Side-chain swaps in a nanobody modeled against a Geodia barretti protein

The target was a fibronectin type-III domain-containing protein from Geodia barretti, possibly a single domain of it.

Target sequence: MFVSGIVTNIRLSSCNVLLWDTPRDGGKCISEYKVRLYNGRTYGSSDQRSIVSVRGRNMTINWIPSTGTVSINVRAKNGVGLAKAWSSTFHLLSEALSCDITEGLAANSTL

Starting nanobody, numbered sequentially along its chain: DVQLVESGGGLVQPGGSLRLSCAASESISSDNVDAWYRQGPGEQRELVAVITGRGKPAYADSVKGRFTISRDNAKNMVYLLMSNLRPEDTAVYYCNRNGQNPWGQGTQVTVSS

Here is the predicted structure of the unmutated complex.
Amino acid sequence: MFVSGIVTNIRLSSCNVLLWDTPRDGGKCISEYKVRLYNGRTYGSSDQRSIVSVRGRNMTINWIPSTGTVSINVRAKNGVGLAKAWSSTFHLLSEALSCDITEGLAANSTL
Amino acid sequence: DVQLVESGGGLVQPGGSLRLSCAASESISSDNVDAWYRQGPGEQRELVAVITGRGKPAYADSVKGRFTISRDNAKNMVYLLMSNLRPEDTAVYYCNRNGQNPWGQGTQVTVSS
Repeated sequence: MFVSGIVTNIRLSSCNVLLWDTPRDGGKCISEYKVRLYNGRTYGSSDQRSIVSVRGRNMTINWIPSTGTVSINVRAKNGVGLAKAWSSTFHLLSEALSCDITEGLAANSTL
Repeated sequence: DVQLVESGGGLVQPGGSLRLSCAASESISSDNVDAWYRQGPGEQRELVAVITGRGKPAYADSVKGRFTISRDNAKNMVYLLMSNLRPEDTAVYYCNRNGQNPWGQGTQVTVSS
């Protein structure tokens, strides 16, 4: 029995929903994922950040620490423990998380 | 995995314009985020602009009002139109999907006075 694999392929399934691929489970079912969001390139800089637990392979982003660059990592947990490492960092700009339908339609018209 | 090939870089005077192109080997899906990053000499790679699978753009503060990201889904192309270029925009520019490996070789943009 081993810890689960490292999470990959973090992406946005809608304006503010994170999605990722299910890693290998290491011989035990994955019970949850830890998700951390922070500003800047390095976790543990001067800003407060939060780690949220979710049971599925997606999470709605309801809050971010501040505007600008948002960095996101995901780590799976099974009955053995946490995966050996966080995912690679997914970088996003906070303005991309807007659910304003008008902005989405404007982007479609840029051809 | 998706391959992304950058082109369109070059030498330009301050105030000039360039359009960078990024050819993707696979079609975009609605849950992908394509992005342009840049890396100056001795610096870490930094995010410049993103375009979501729904087509919503966003920009770093340092380039707002000067750079425009766009995508042509029929051609599997992502573009970065850079206007009013400054010496500090000098960097190797990379496009990438969802921040994942592999990264391309990038395209050099040099803005010299």

All structures and binding changes came from a computational model assessing predicted interfaces, and none was measured.

The first mutant changed the binder's arginine 54 to isoleucine in CDR2, where the arginine only grazed target Cys15. The predicted affinity exceeded that of the starting design, and this became the best design so far. Ile54 rested against target Ser14 and Cys15, and binder Thr52 gained contact with target Ala96. A compact hydrophobic side chain probably fitted this target loop better than a long, charged one.

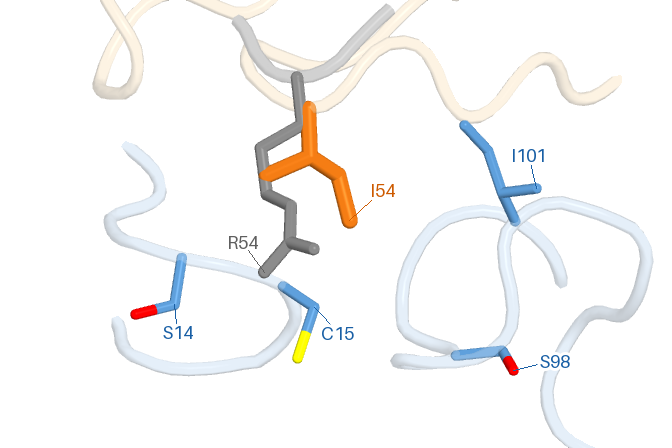
Arginine 54 to isoleucine near target Ser14, Cys15, Ser98 and Ile101, with the old side chain gray, the new one orange and target residues blue. The close-ups each come from a single predicted structure, whose polar contacts are dashed; some don't hold up in repeat predictions, and the text doesn't count them.

The next swap, proline 57 to glutamate, replaced a CDR2 residue with no consistent target contact. Scoring suggested essentially unchanged binding, so the proline stayed. Glu57 did not engage the target either, which may explain the tolerance, although binder Thr52 lost its contact with target Ala96.

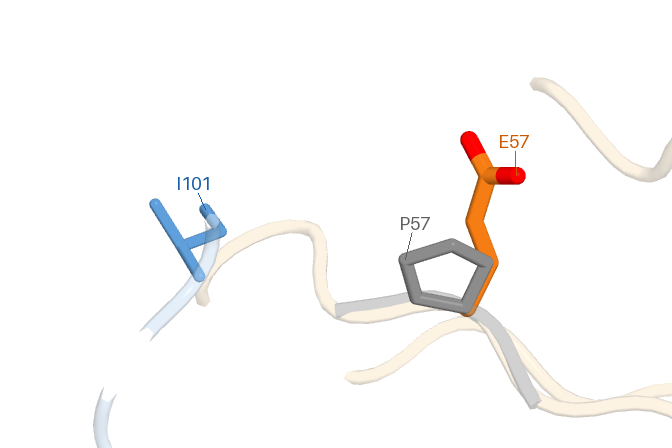
Proline 57 to glutamate, shown with target Ile101.

Isoleucine 54 to glycine removed the side chain lying against target Ser14 and Cys15. With this swap, affinity was predicted to fall sharply, and Ile54 was retained. Gly54 made no lasting contact, and binder Thr52 left target Ala96. New hydrogen bonds from binder Lys56 and Gln100 to the target backbone apparently could not make up for the lost packing.

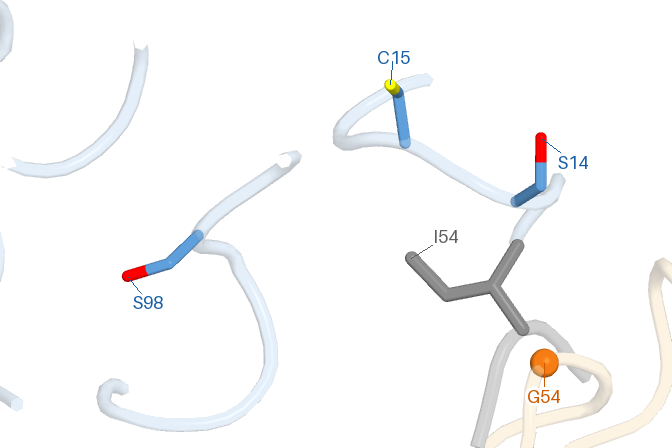
Isoleucine 54 to glycine, shown with target Ser14, Cys15 and Ser98.

Threonine 52 to isoleucine altered a CDR2 residue that touched Ala96 in a target helix. In the model, the swap appeared to impair binding severely, and it was discarded. The mutant could not be placed reliably on the target, so no contacts explained the result. Extra bulk or the missing hydroxyl may have been responsible.

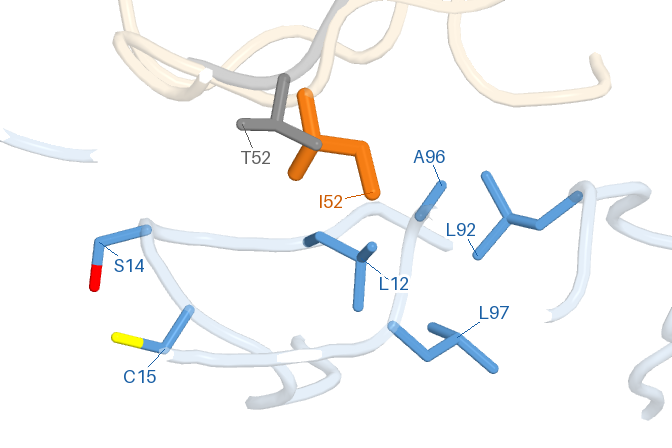
Threonine 52 to isoleucine, shown with target Leu12, Ser14, Cys15, Leu92, Ala96 and Leu97.

Glycine 55 to serine added a side chain where CDR2 had brushed target Ile101. The mutant brought no clear gain or loss in predicted binding and was set aside. Ser55 touched target Ala96 and hydrogen-bonded to the backbone of Ala96 and Ser98. Other contacts formed too, but losses, including that between binder Val33 and target Leu92, may have offset them.

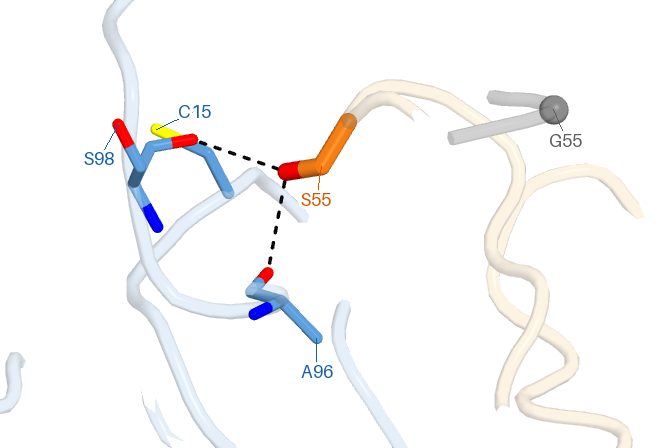
Glycine 55 to serine near target Cys15, Ala96 and Ser98, with the old binder overlaid on the new pose.

In CDR3, glycine 99 to serine replaced a residue in marginal contact with target Thr89. The computed effect on binding was favorable, making this the best design so far. Ser99 lay against target Phe90 and hydrogen-bonded to the backbone of His91, while binder Thr52 lost target Ala96. A small polar side chain seemed well suited to the backbone of this target strand.

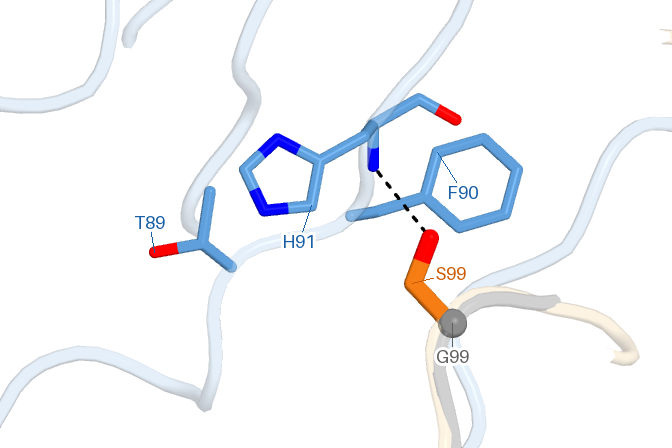
Glycine 99 to serine, shown with target Thr89, Phe90 and His91.

Glutamine 100 to histidine changed the neighboring binder residue, which hydrogen-bonded to target Asn9. The predicted affinity roughly equaled that of the best design so far, which kept Gln100. His100 rested on Asn9 without the hydrogen bond, and binder Lys56 lost its bond to the backbone of target Ser98. Simple contact with Asn9 may have served about as well as bonding.

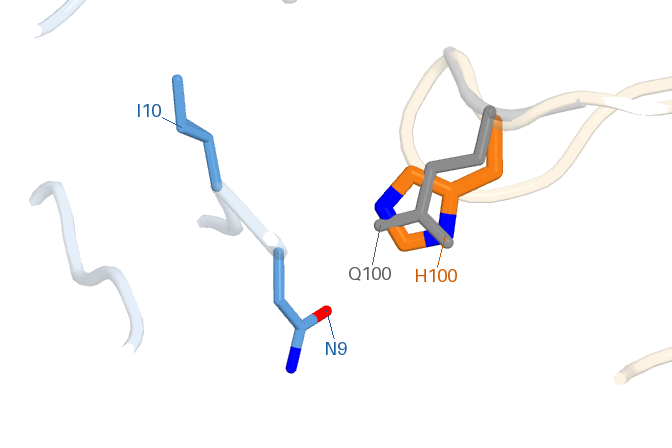
Glutamine 100 to histidine, shown with target Asn9 and Ile10.

Lysine 56 to serine shortened a CDR2 residue that lay against target Ala96 and hydrogen-bonded to the backbone of Ser98. Scoring pointed to poorer binding, so the lysine remained. Ser56 held no consistent contact, probably because it was too short to reach that part of the target.

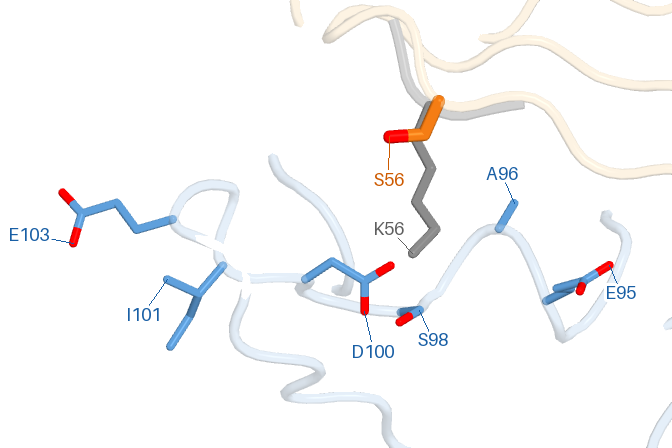
Lysine 56 to serine, shown with target Glu95, Ala96, Ser98, Asp100, Ile101 and Glu103.

One mutant combined asparagine 32 to aspartate in CDR1 with tyrosine 59 to isoleucine in CDR2. Asn32 had no regular target contact, and Tyr59 skimmed target Leu93 and Glu95. With both swaps, affinity was predicted to rise, and the pair joined the best design so far. Asp32 grazed target Leu12, Ile59 kept the same faint contacts, and binder Asp31 gained a hydrogen bond to target Ser13. That bond may have helped, but neither swap could be credited alone.

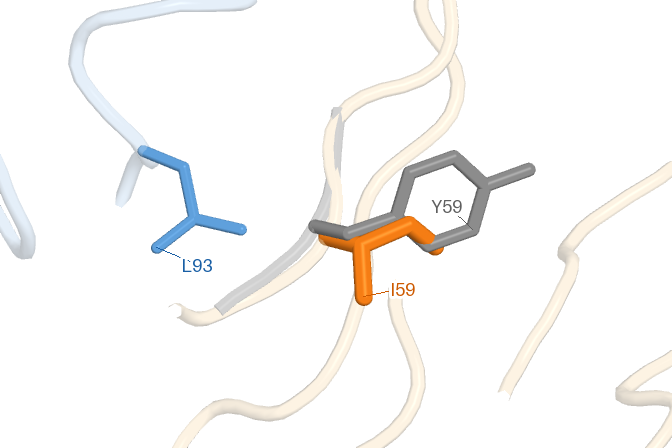
Tyrosine 59 to isoleucine, shown with target Leu93.

Serine 30 to lysine put a positive charge on a CDR1 residue in light contact with target Leu12, Ser13 and Ser14. This appeared to leave modeled binding unaffected and was not adopted. Lys30 touched the same residues just as lightly, suggesting a peripheral position.

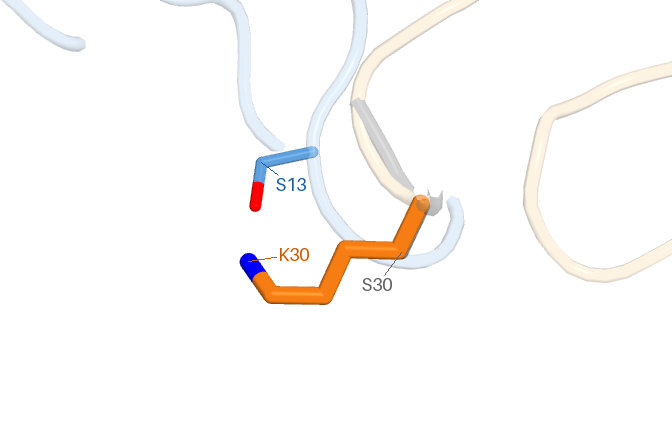
Serine 30 to lysine, shown with target Ser13.

Aspartate 31 to glutamate lengthened a well-connected CDR1 residue. Asp31 lay against target Arg11 and Ser13, forming a salt bridge with Arg11, a hydrogen bond with Ser13 and a backbone-to-backbone hydrogen bond with Leu12. The mutant was predicted to bind about equally well, and Asp31 stayed. Glu31 lost the Ser13 hydrogen bond but kept the rest and reached target Leu19. The conserved negative charge probably mattered more than length.

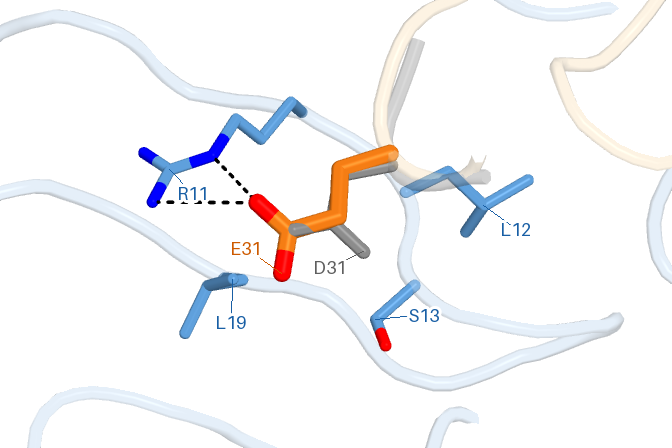
Aspartate 31 to glutamate, shown with target Arg11, Leu12, Ser13 and Leu19.

Aspartate 31 to lysine was then paired with valine 50 to methionine, reversing the charge facing target Arg11 and enlarging a CDR2 residue that touched target Leu93. The computed effect on binding was strongly unfavorable, and neither swap was kept. Lys31 lost the salt bridge and shifted to target Ser14, its backbone now bonding with Cys15. Met50 spread across target Leu92, Leu93 and Ala96, while binder Val33 lost target Phe90 and Leu92, and binder Ile54 lost Ser14. Repulsion from Arg11 was a plausible cause, though crowding by methionine could not be excluded.

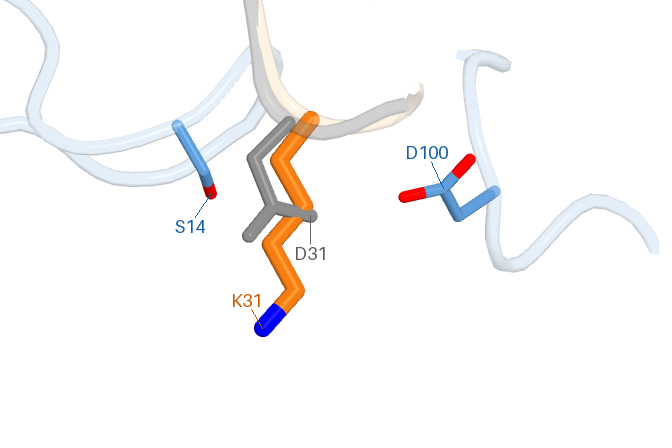
Aspartate 31 to lysine near target Ser14 and Asp100, with the old binder overlaid on the new pose.

Alanine 58 to threonine enlarged a CDR2 residue nestled against target Leu93, Glu95 and Ala96. The predicted affinity trailed that of the best design so far, so Ala58 was retained. Thr58 touched the same residues, but binder Lys56 traded its contact with Ala96 for a hydrogen bond to the Glu95 backbone. The space beside the target helix may have been too tight for a branched side chain.

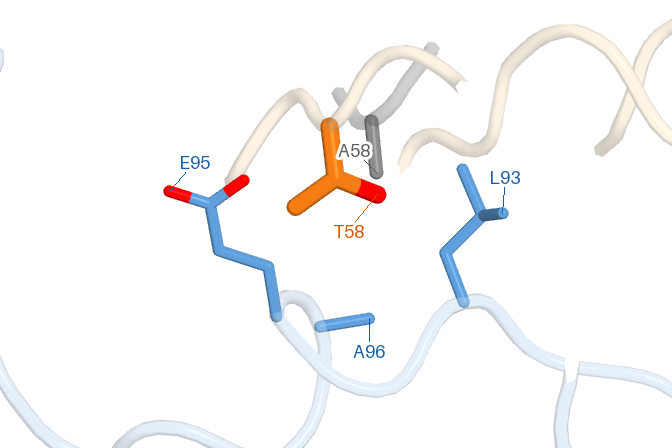
Alanine 58 to threonine, shown with target Leu93, Glu95 and Ala96.

Another mutant joined isoleucine 59 to glycine with asparagine 98 to glutamine. Ile59 skimmed target Leu93 and Glu95, while Asn98 in CDR3 sat against target Arg11 and Phe90. Scoring suggested much poorer binding, and both swaps were rejected. Gly59 kept its faint contacts, but Gln98 lost Arg11. Binder Ile54 also lost target Ser14, and binder Gln100 its hydrogen bond to target Asn9. Either the longer amide or a more flexible backbone at glycine could have unsettled the interface.

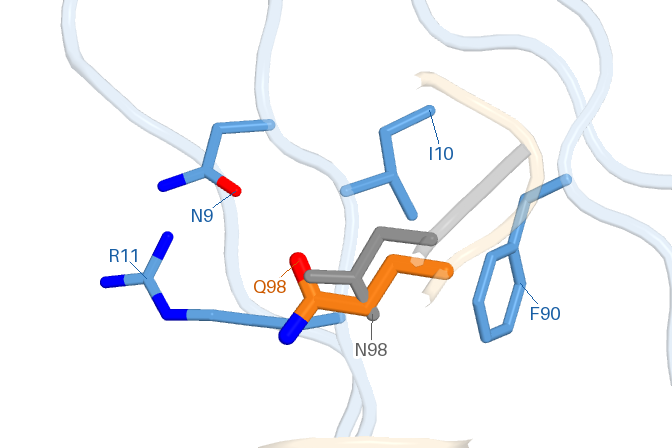
Asparagine 98 to glutamine, shown with target Asn9, Ile10, Arg11 and Phe90.

Asparagine 98 to isoleucine, made alone, placed a hydrophobic side chain where the binder met target Arg11 and Phe90. Affinity was predicted to drop steeply, and Asn98 stayed. The model found no dependable binding arrangement, leaving no contacts to interpret. One possibility was that this site needed a short, polar side chain.

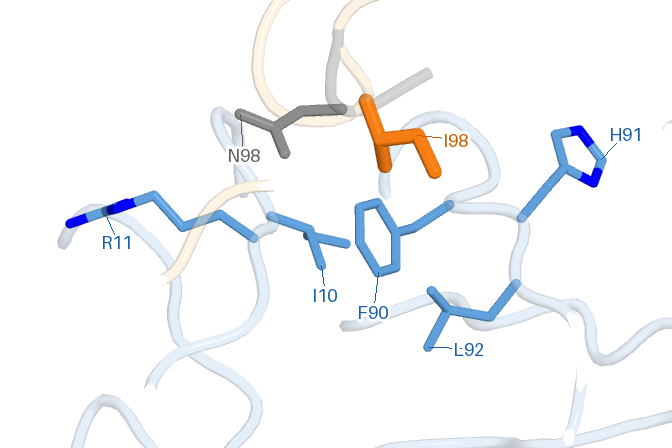
Asparagine 98 to isoleucine near target Ile10, Arg11, Phe90, His91 and Leu92, with the mutant overlaid on the earlier design's pose.

Alanine 58 to leucine was combined with serine 99 to threonine. Ala58 touched target Leu93, Glu95 and Ala96, and Ser99 engaged target Phe90 and the His91 backbone. The pair appeared to weaken modeled binding greatly and was dropped. Thr99 preserved the serine's contacts, but Leu58 lost Leu93. Despite new CDR3 contacts with target Asn9, binder Ile54 and Lys56 came away from their target partners. Crowding at position 58 would agree with the earlier threonine result, although the two swaps were not separated.

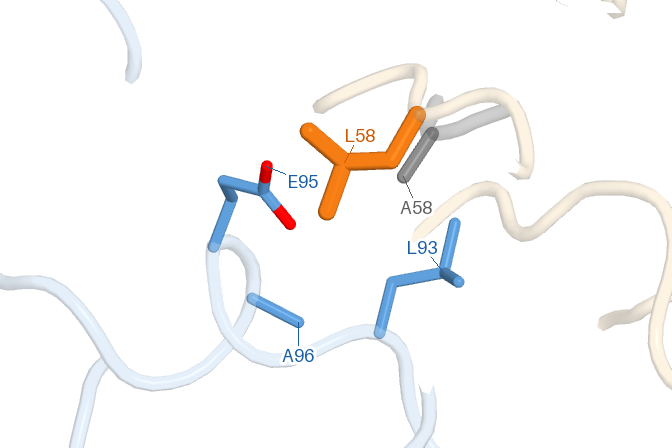
Alanine 58 to leucine, shown with target Leu93, Glu95 and Ala96.

The best design overall carried arginine 54 to isoleucine, glycine 99 to serine, asparagine 32 to aspartate and tyrosine 59 to isoleucine. It was predicted to bind far better than the starting nanobody, with a confidently modeled interface.

Final sequence: DVQLVESGGGLVQPGGSLRLSCAASESISSDDVDAWYRQGPGEQRELVAVITGIGKPAIADSVKGRFTISRDNAKNMVYLLMSNLRPEDTAVYYCNRNSQNPWGQGTQVTVSS

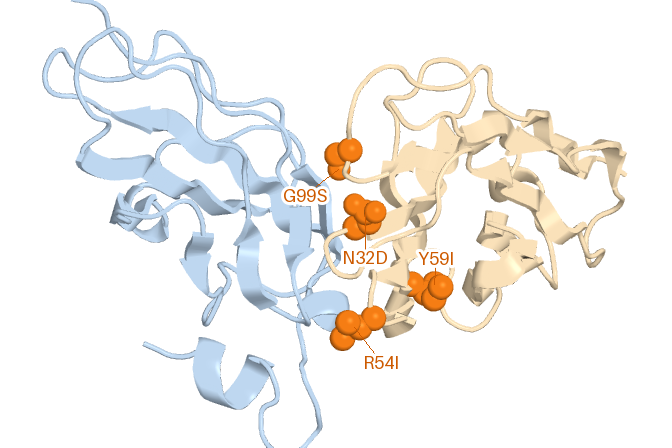
The whole final complex, with the target pale blue, the binder pale orange and side chains differing from the start as orange spheres.

For this target, the predictions favored an acidic residue at binder position 31 facing target Arg11, and hydrophobic Ile54 against target Ser14 and Cys15. They also favored long Lys56 and small Ala58 beside the target helix at Glu95 and Ala96, and short, polar Asn98 and Ser99 near target Phe90. Asp32 and Ile59 were supported only as a pair. Binder Val33, Leu47 and Val50 supplied hydrophobic contact along the target strand from Phe90 to Leu93, and binder Lys64 formed a salt bridge with target Glu95, though none was varied alone. Binder positions 30, 55, 57 and 100 tolerated the swaps tried. The predictions argued against glycine at 54, serine at 56, isoleucine at 52 or 98, added bulk at 58 and, less certainly, a positive charge at 31.